# Mutating a minibinder against the Lon N-terminal domain

The target is the N-terminal domain of *Escherichia coli* Lon protease.

Target sequence: IPVLPLRDVVVYPHMVIPLFVGREKSIRCLEAAMDHDKKIMLVAQKEASTDEPGVNDLFTVGTVASILQMLKLPDGTVKVLVEGLQRARISALSDNGEHFSAKAEYLESPTIDEREQEVLVRTAISQFEGYIKLNKKIPPEVLTSLNSIDDPARLADTIAAHMPLKLADKQSVLEMSDVNERLEYLMAMMESEI

Starting binder: MSSRERVKRAMKDLIRGVAEHQRAGGELTPEANARIYEEVLRENGDLSPRERKTVVVFAALSYDFLAKYAEFYLEAFDDELFDAFMRNLREFLR

All structures and effects on binding here are computed, and none has been measured.

## Val57Thr + Arg94Lys

Problem: How do these mutations, in binder helix 3 and the tail, compare with the start?

Solution: The variant ranks higher and becomes the parent, the base for further mutations until it is outranked. Thr57 packs against target Val142, which valine only grazed, while Lys94 keeps the salt bridge to target Asp150. Neither mutation can be credited alone.

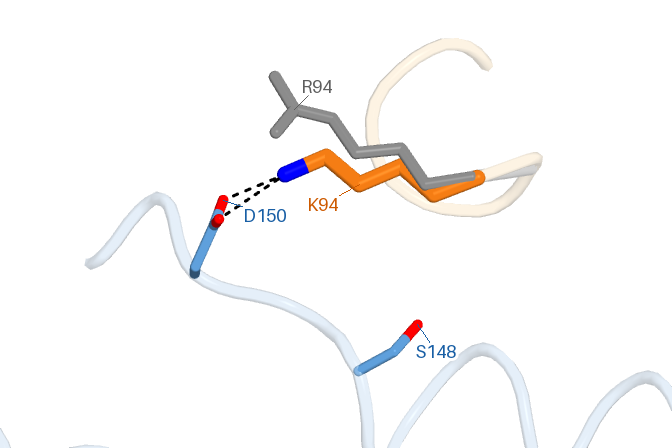
Arg94Lys, with the old side chain gray, the new one orange, and target Ser148 and Asp150 blue. These views use one predicted model apiece and draw its polar contacts as dashes; the description keeps to bonds found in a majority of the models.

## Phe72Trp + Glu91Lys

Problem: What follows from a larger ring in helix 3 and a charge reversal in helix 4?

Solution: Predicted binding is about the same. Trp72 keeps the contacts with target Pro18, Phe20 and Lys79. Lys91 turns a like-charge pairing with target Asp151 into a salt bridge, but binder Lys94 loses its own, perhaps cancelling the gain.

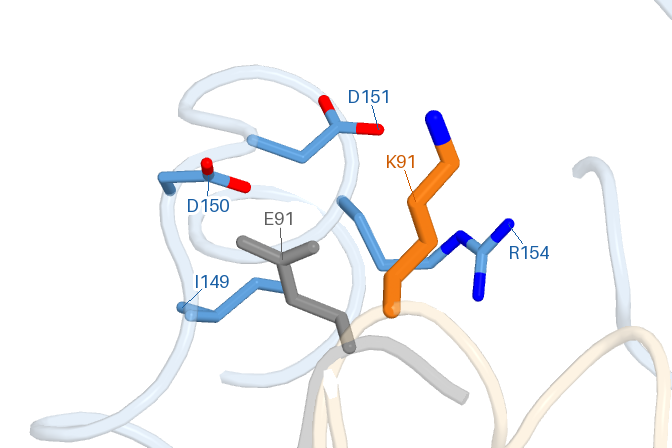
Glu91Lys beside target Asp150, Asp151 and Arg154.

## Asn88Arg

Problem: Does a long, positive side chain suit this helix 4 site?

Solution: It is predicted to be harmless, without benefit. The hydrogen bond to target Arg154 uses the binder's backbone and survives the swap.

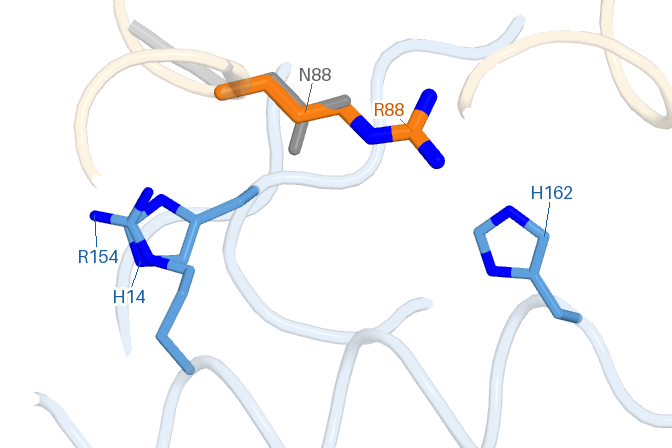
Asn88Arg with target His14, Arg154 and His162.

## Lys53His + Leu61Phe

Problem: How do two new rings in helix 3 fare?

Solution: The variant ranks lower. His53 gives up lysine's packing against target Glu141 and its hydrogen bond to target Ser145. Phe61 adds packing against target Ser145 and Leu146, apparently without compensating.

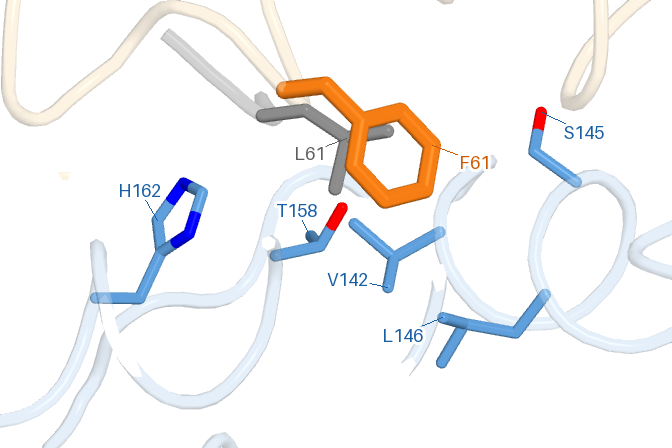
Leu61Phe among target Ser145, Leu146 and His162.

## Lys53Asn

Problem: What if position 53 alone becomes shorter and neutral?

Solution: Predicted binding is weaker. Asn53 scarcely reaches target Glu141 and Ser145. Lysine's length, and perhaps its charge beside the glutamate, seems to matter, which also fits the histidine variant.

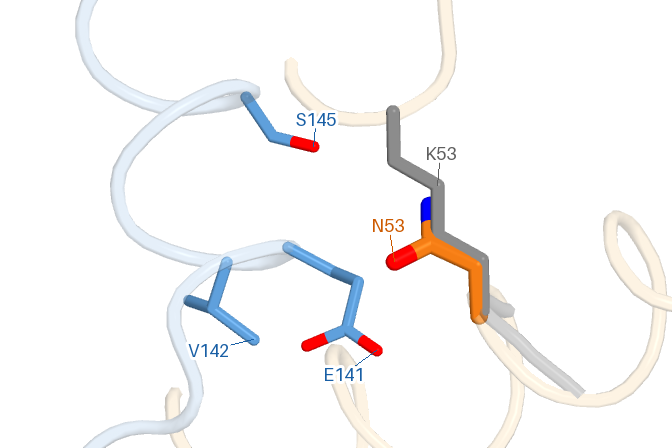
Lys53Asn near target Glu141, Val142 and Ser145.

## Phe92Met

Problem: Can a flexible chain replace this ring in helix 4?

Solution: The variant is predicted to bind more weakly. Phe92 rests against target Leu146, Ile149 and Thr158. Methionine keeps Ile149 and adds target Arg154 but loses the others, suggesting that a ring fills this largely nonpolar patch better.

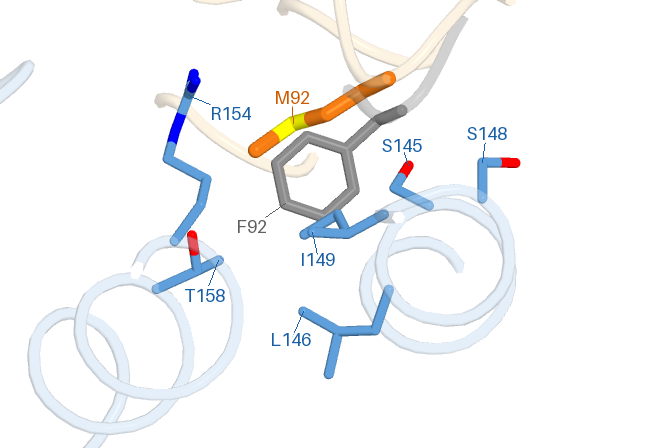
Phe92Met with target Leu146, Ile149 and Thr158.

## Ala24Glu + Glu91Pro

Problem: What do an acid in helix 1 and a proline in helix 4 do?

Solution: The variant ranks level with the parent. Position 24 has no lasting target contact either way. Pro91 removes a negative charge near target Asp150 and Asp151 and lies against target Ile149 and Arg154.

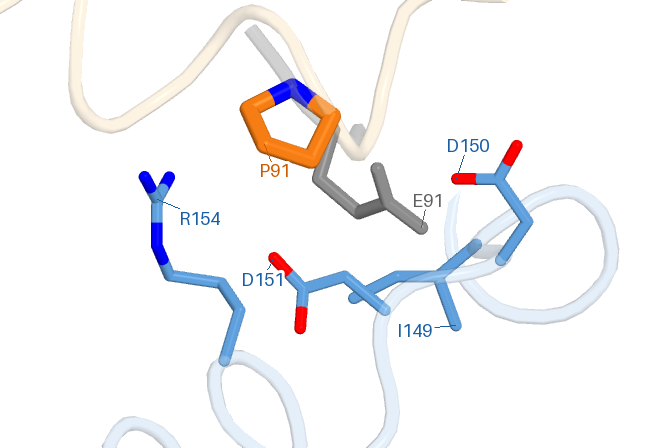
Glu91Pro beside target Ile149 and Arg154.

## Glu91Pro

Problem: How does the proline fare alone?

Solution: It is predicted to be harmless, again touching target Ile149 and Arg154. Proline often disrupts helices, but may cost little so near this one's end.

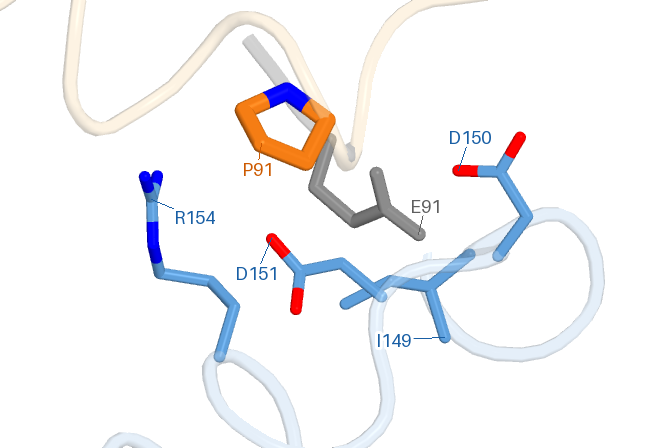
Glu91Pro with target Ile149, Asp150, Asp151 and Arg154.

## Glu91Val

Problem: Does valine behave differently there?

Solution: The ranking hardly moves. Val91 meets the same target residues as proline, while binder Lys94 loses its salt bridge. Removing the like charge seems insufficient for a gain.

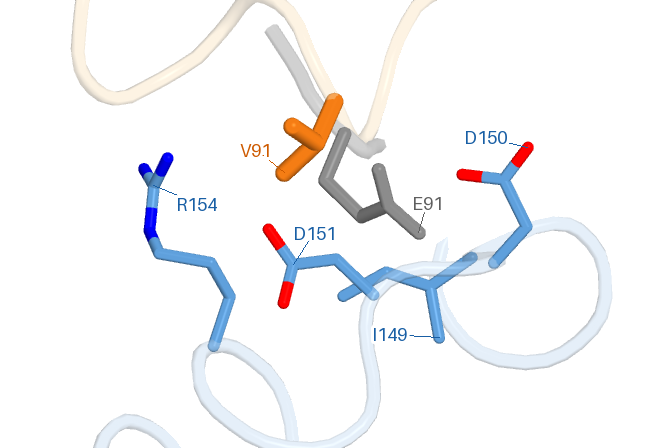
Glu91Val near target Ile149, Asp151 and Arg154.

## Ala60Glu + Phe72Tyr

Problem: What happens when helix 3 gains a carboxylate and a hydroxyl?

Solution: Predicted binding is far weaker. Tyr72 keeps the ring's contacts, while position 60 moves from target Ile138 to target Pro139 and Val142. Pressing a charge against these nonpolar residues is a plausible cause, though Ala60Glu is not tested alone.

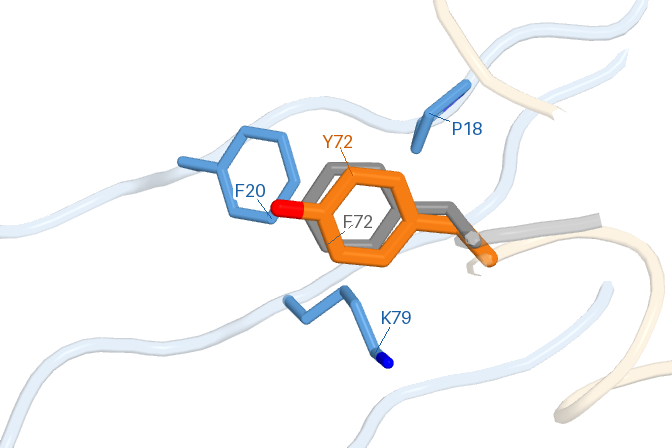
Phe72Tyr with target Pro18, Phe20 and Lys79.

## Asp64Ser

Problem: How does a small, neutral residue compare with this helix 3 acid?

Solution: The variant ranks slightly higher and becomes the parent. Ser64 loses a salt bridge to target Lys136 and only brushes target Ala161. Binder Pro30, however, now packs along target Lys137, Ile138 and Pro139, which may outweigh the loss.

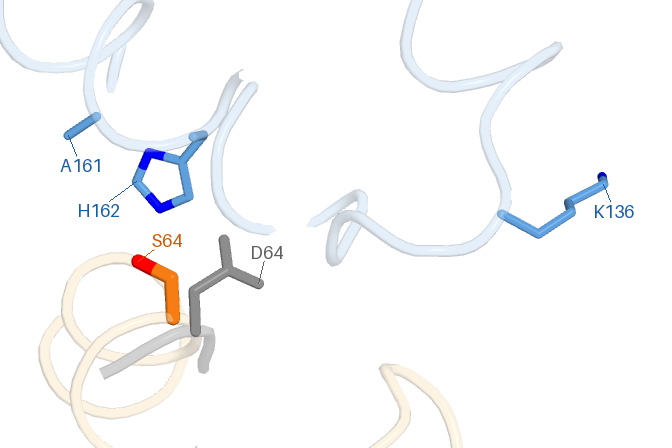
Asp64Ser near target Lys136, Ala161 and His162.

## Asn88Arg with Ser64

Problem: Does arginine act differently in this parent?

Solution: Predicted binding is essentially unchanged. Arg88 keeps the backbone hydrogen bond to target Arg154 and trades asparagine's side-chain bond to it for packing against target His14.

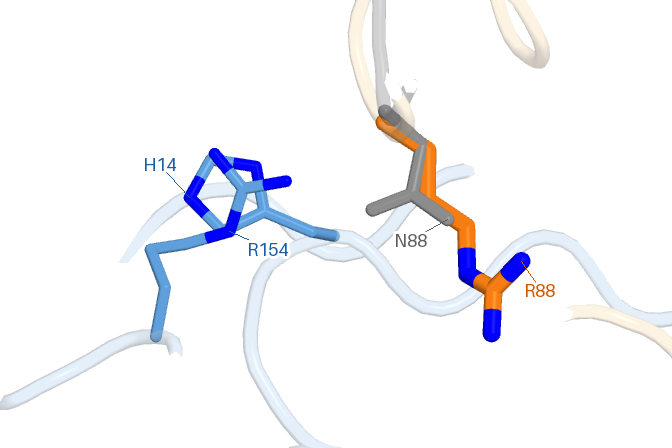
Asn88Arg beside target His14 and Arg154.

## Tyr63Trp + Phe92Tyr

Problem: What comes of aromatic swaps in helices 3 and 4?

Solution: The pair ranks about even with the parent. Trp63 hydrogen-bonds to the backbone of target Lys137, and Tyr92 to target Thr158 and the Arg154 backbone. Binder Pro30 loses its packing, possibly offsetting these additions.

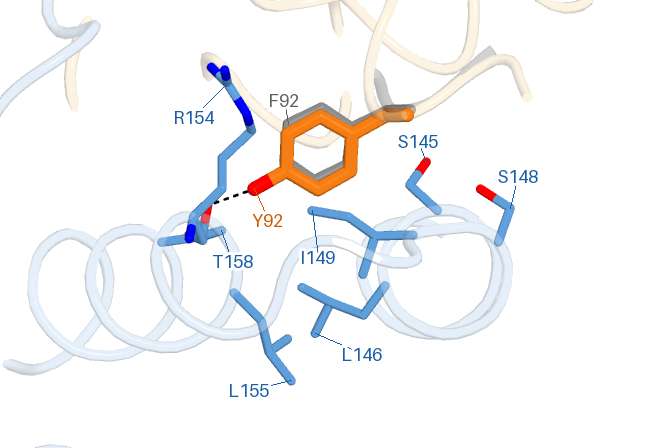
Phe92Tyr among target Ile149, Arg154 and Thr158.

## Val7Ile + Val56Arg

Problem: Does enlarging valines in helices 1 and 3 matter?

Solution: The pair is predicted to be harmless. Val56 only skims target Glu141, and neither new residue holds a target contact, so both sites appear peripheral.

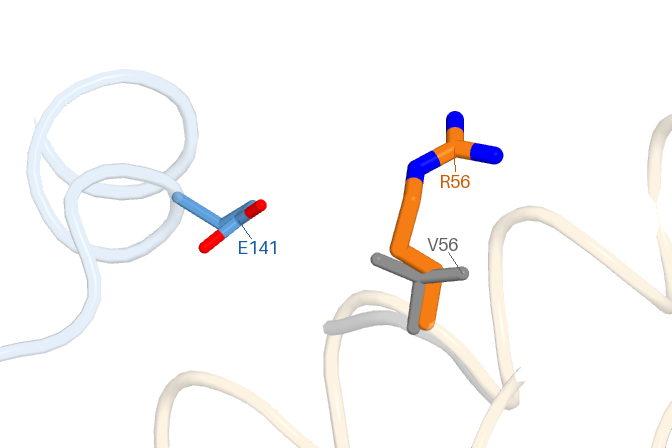
Val56Arg with target Glu141.

## Phe65Leu + Phe72Val

Problem: What if two helix 3 rings become smaller aliphatic groups?

Solution: The variant is predicted to bind more tightly and becomes the parent. On the target, Leu65 keeps Ile17 but loses Met15, and Val72 keeps Pro18 and Phe20 but loses Lys79 and Leu81. Binder Tyr73 picks up target Leu81. These contacts do not readily explain the gain, and neither mutation is isolated.

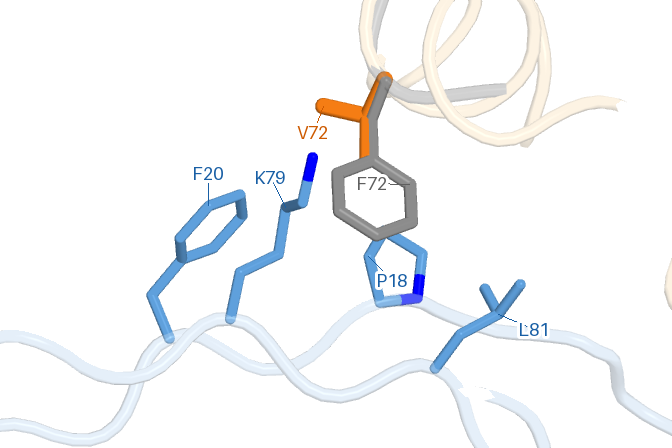
Phe72Val with target Pro18, Phe20, Lys79 and Leu81.

## Ala34Arg + Asn88Arg

Problem: How do added arginines in helices 2 and 4 fare?

Solution: Predicted binding stays much the same. Arg34, like alanine, hardly meets target Glu141 and forms no salt bridge. Arg88 again exchanges a bond to target Arg154 for contact with target His14.

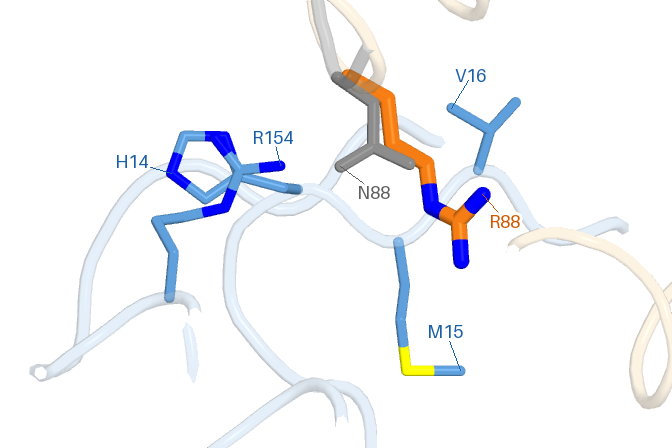
Asn88Arg near target His14, Met15, Val16 and Arg154.

## Asp78Gln + Glu80Met

Problem: What is the effect of removing two acids around the start of helix 4?

Solution: The variant ranks alongside the parent. Gln78 loses the hydrogen bond to target Gln69, suggesting that it is dispensable here, while Met80 leans on target Leu68 as glutamate did.

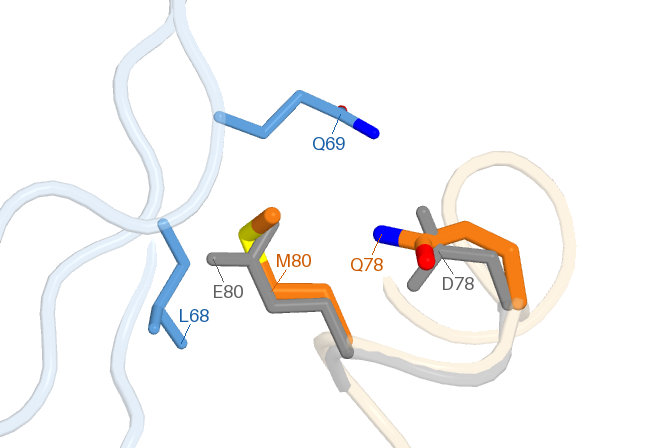
Asp78Gln and Glu80Met beside target Leu68 and Gln69.

## Tyr69Met + Phe85Gln

Problem: Can flexible chains stand in for these rings in helices 3 and 4?

Solution: The pair is predicted to be very harmful, and the binder shifts on the target. Met69 loses tyrosine's packing against target Ile17 and Pro18. Gln85 replaces packing against target Val16 with a hydrogen bond to its backbone. This nonpolar strand probably needs broad cover, though each ring's share is unknown.

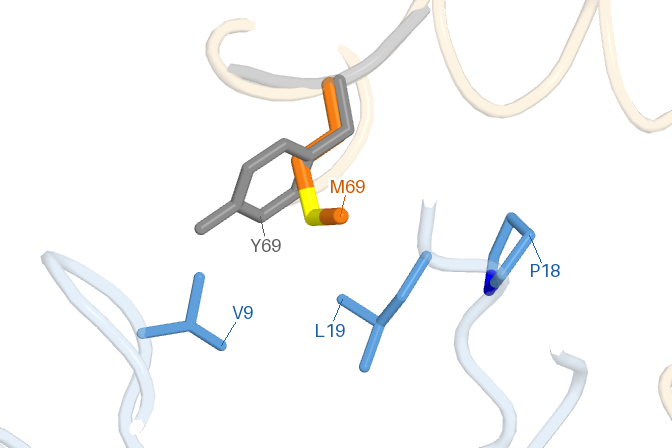
Tyr69Met near target Val9, Pro18 and Leu19, with the old binder overlaid on the new pose.

## Asn88Arg with Leu65 and Val72

Problem: What does Asn88Arg alone do in this parent?

Solution: It is predicted to be neutral and is not kept. Arg88 bonds to the backbone of target His14 and gives up the side-chain bond to target Arg154, apparently an even trade.

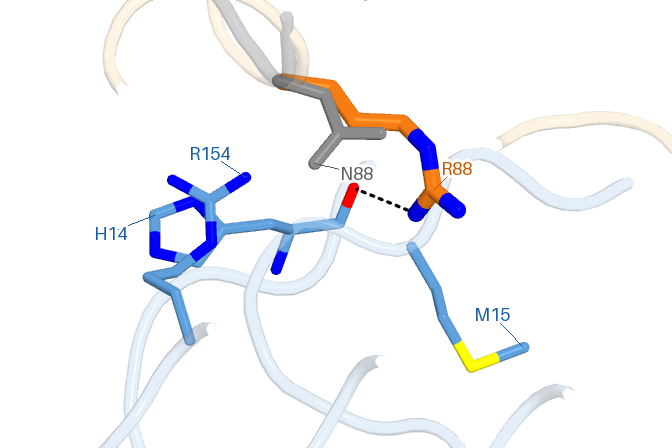
Asn88Arg with target His14, Met15 and Arg154.

## Val57Thr + Asp64Ser + Phe65Leu + Phe72Val + Arg94Lys

The best design overall carries these five mutations. It ranks far higher than the start, and its interface is predicted with confidence.

Final binder: MSSRERVKRAMKDLIRGVAEHQRAGGELTPEANARIYEEVLRENGDLSPRERKTVVTFAALSYSLLAKYAEVYLEAFDDELFDAFMRNLREFLK

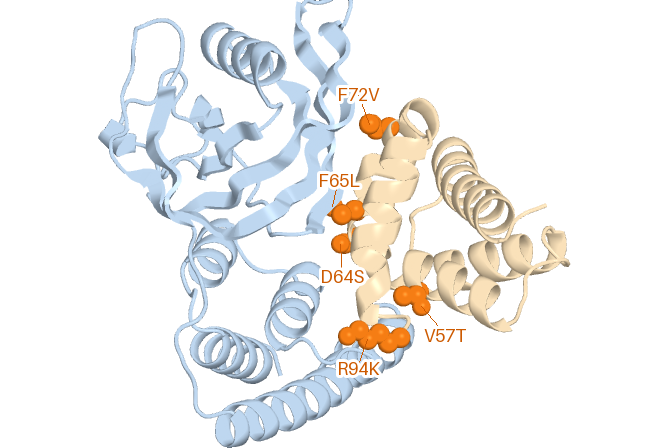
The final complex, with the target pale blue, the binder pale orange and side chains that differ from the start as orange spheres.

## What this target wants from a binder

The predictions favor hydrophobic cover for the target strand from Val16 to Phe20: rings at binder positions 69 and 85, with the smaller Leu65 and Val72 as a pair. Against the target's helices, they favor an aromatic residue at 92 and lysine at 53, although Lys53 is not among the final design's contacts. Thr57 together with Lys94 is preferred, as is Ser64 by a slight margin. Binder positions 88 and 91 tolerate every replacement tried.

The predictions argue against shortening Lys53 or removing the ring at 92, and most strongly against Tyr69Met + Phe85Gln and Ala60Glu + Phe72Tyr. Keeping position 60 small and nonpolar is the cautious choice, and an added salt bridge or hydrogen bond does not guarantee stronger predicted binding.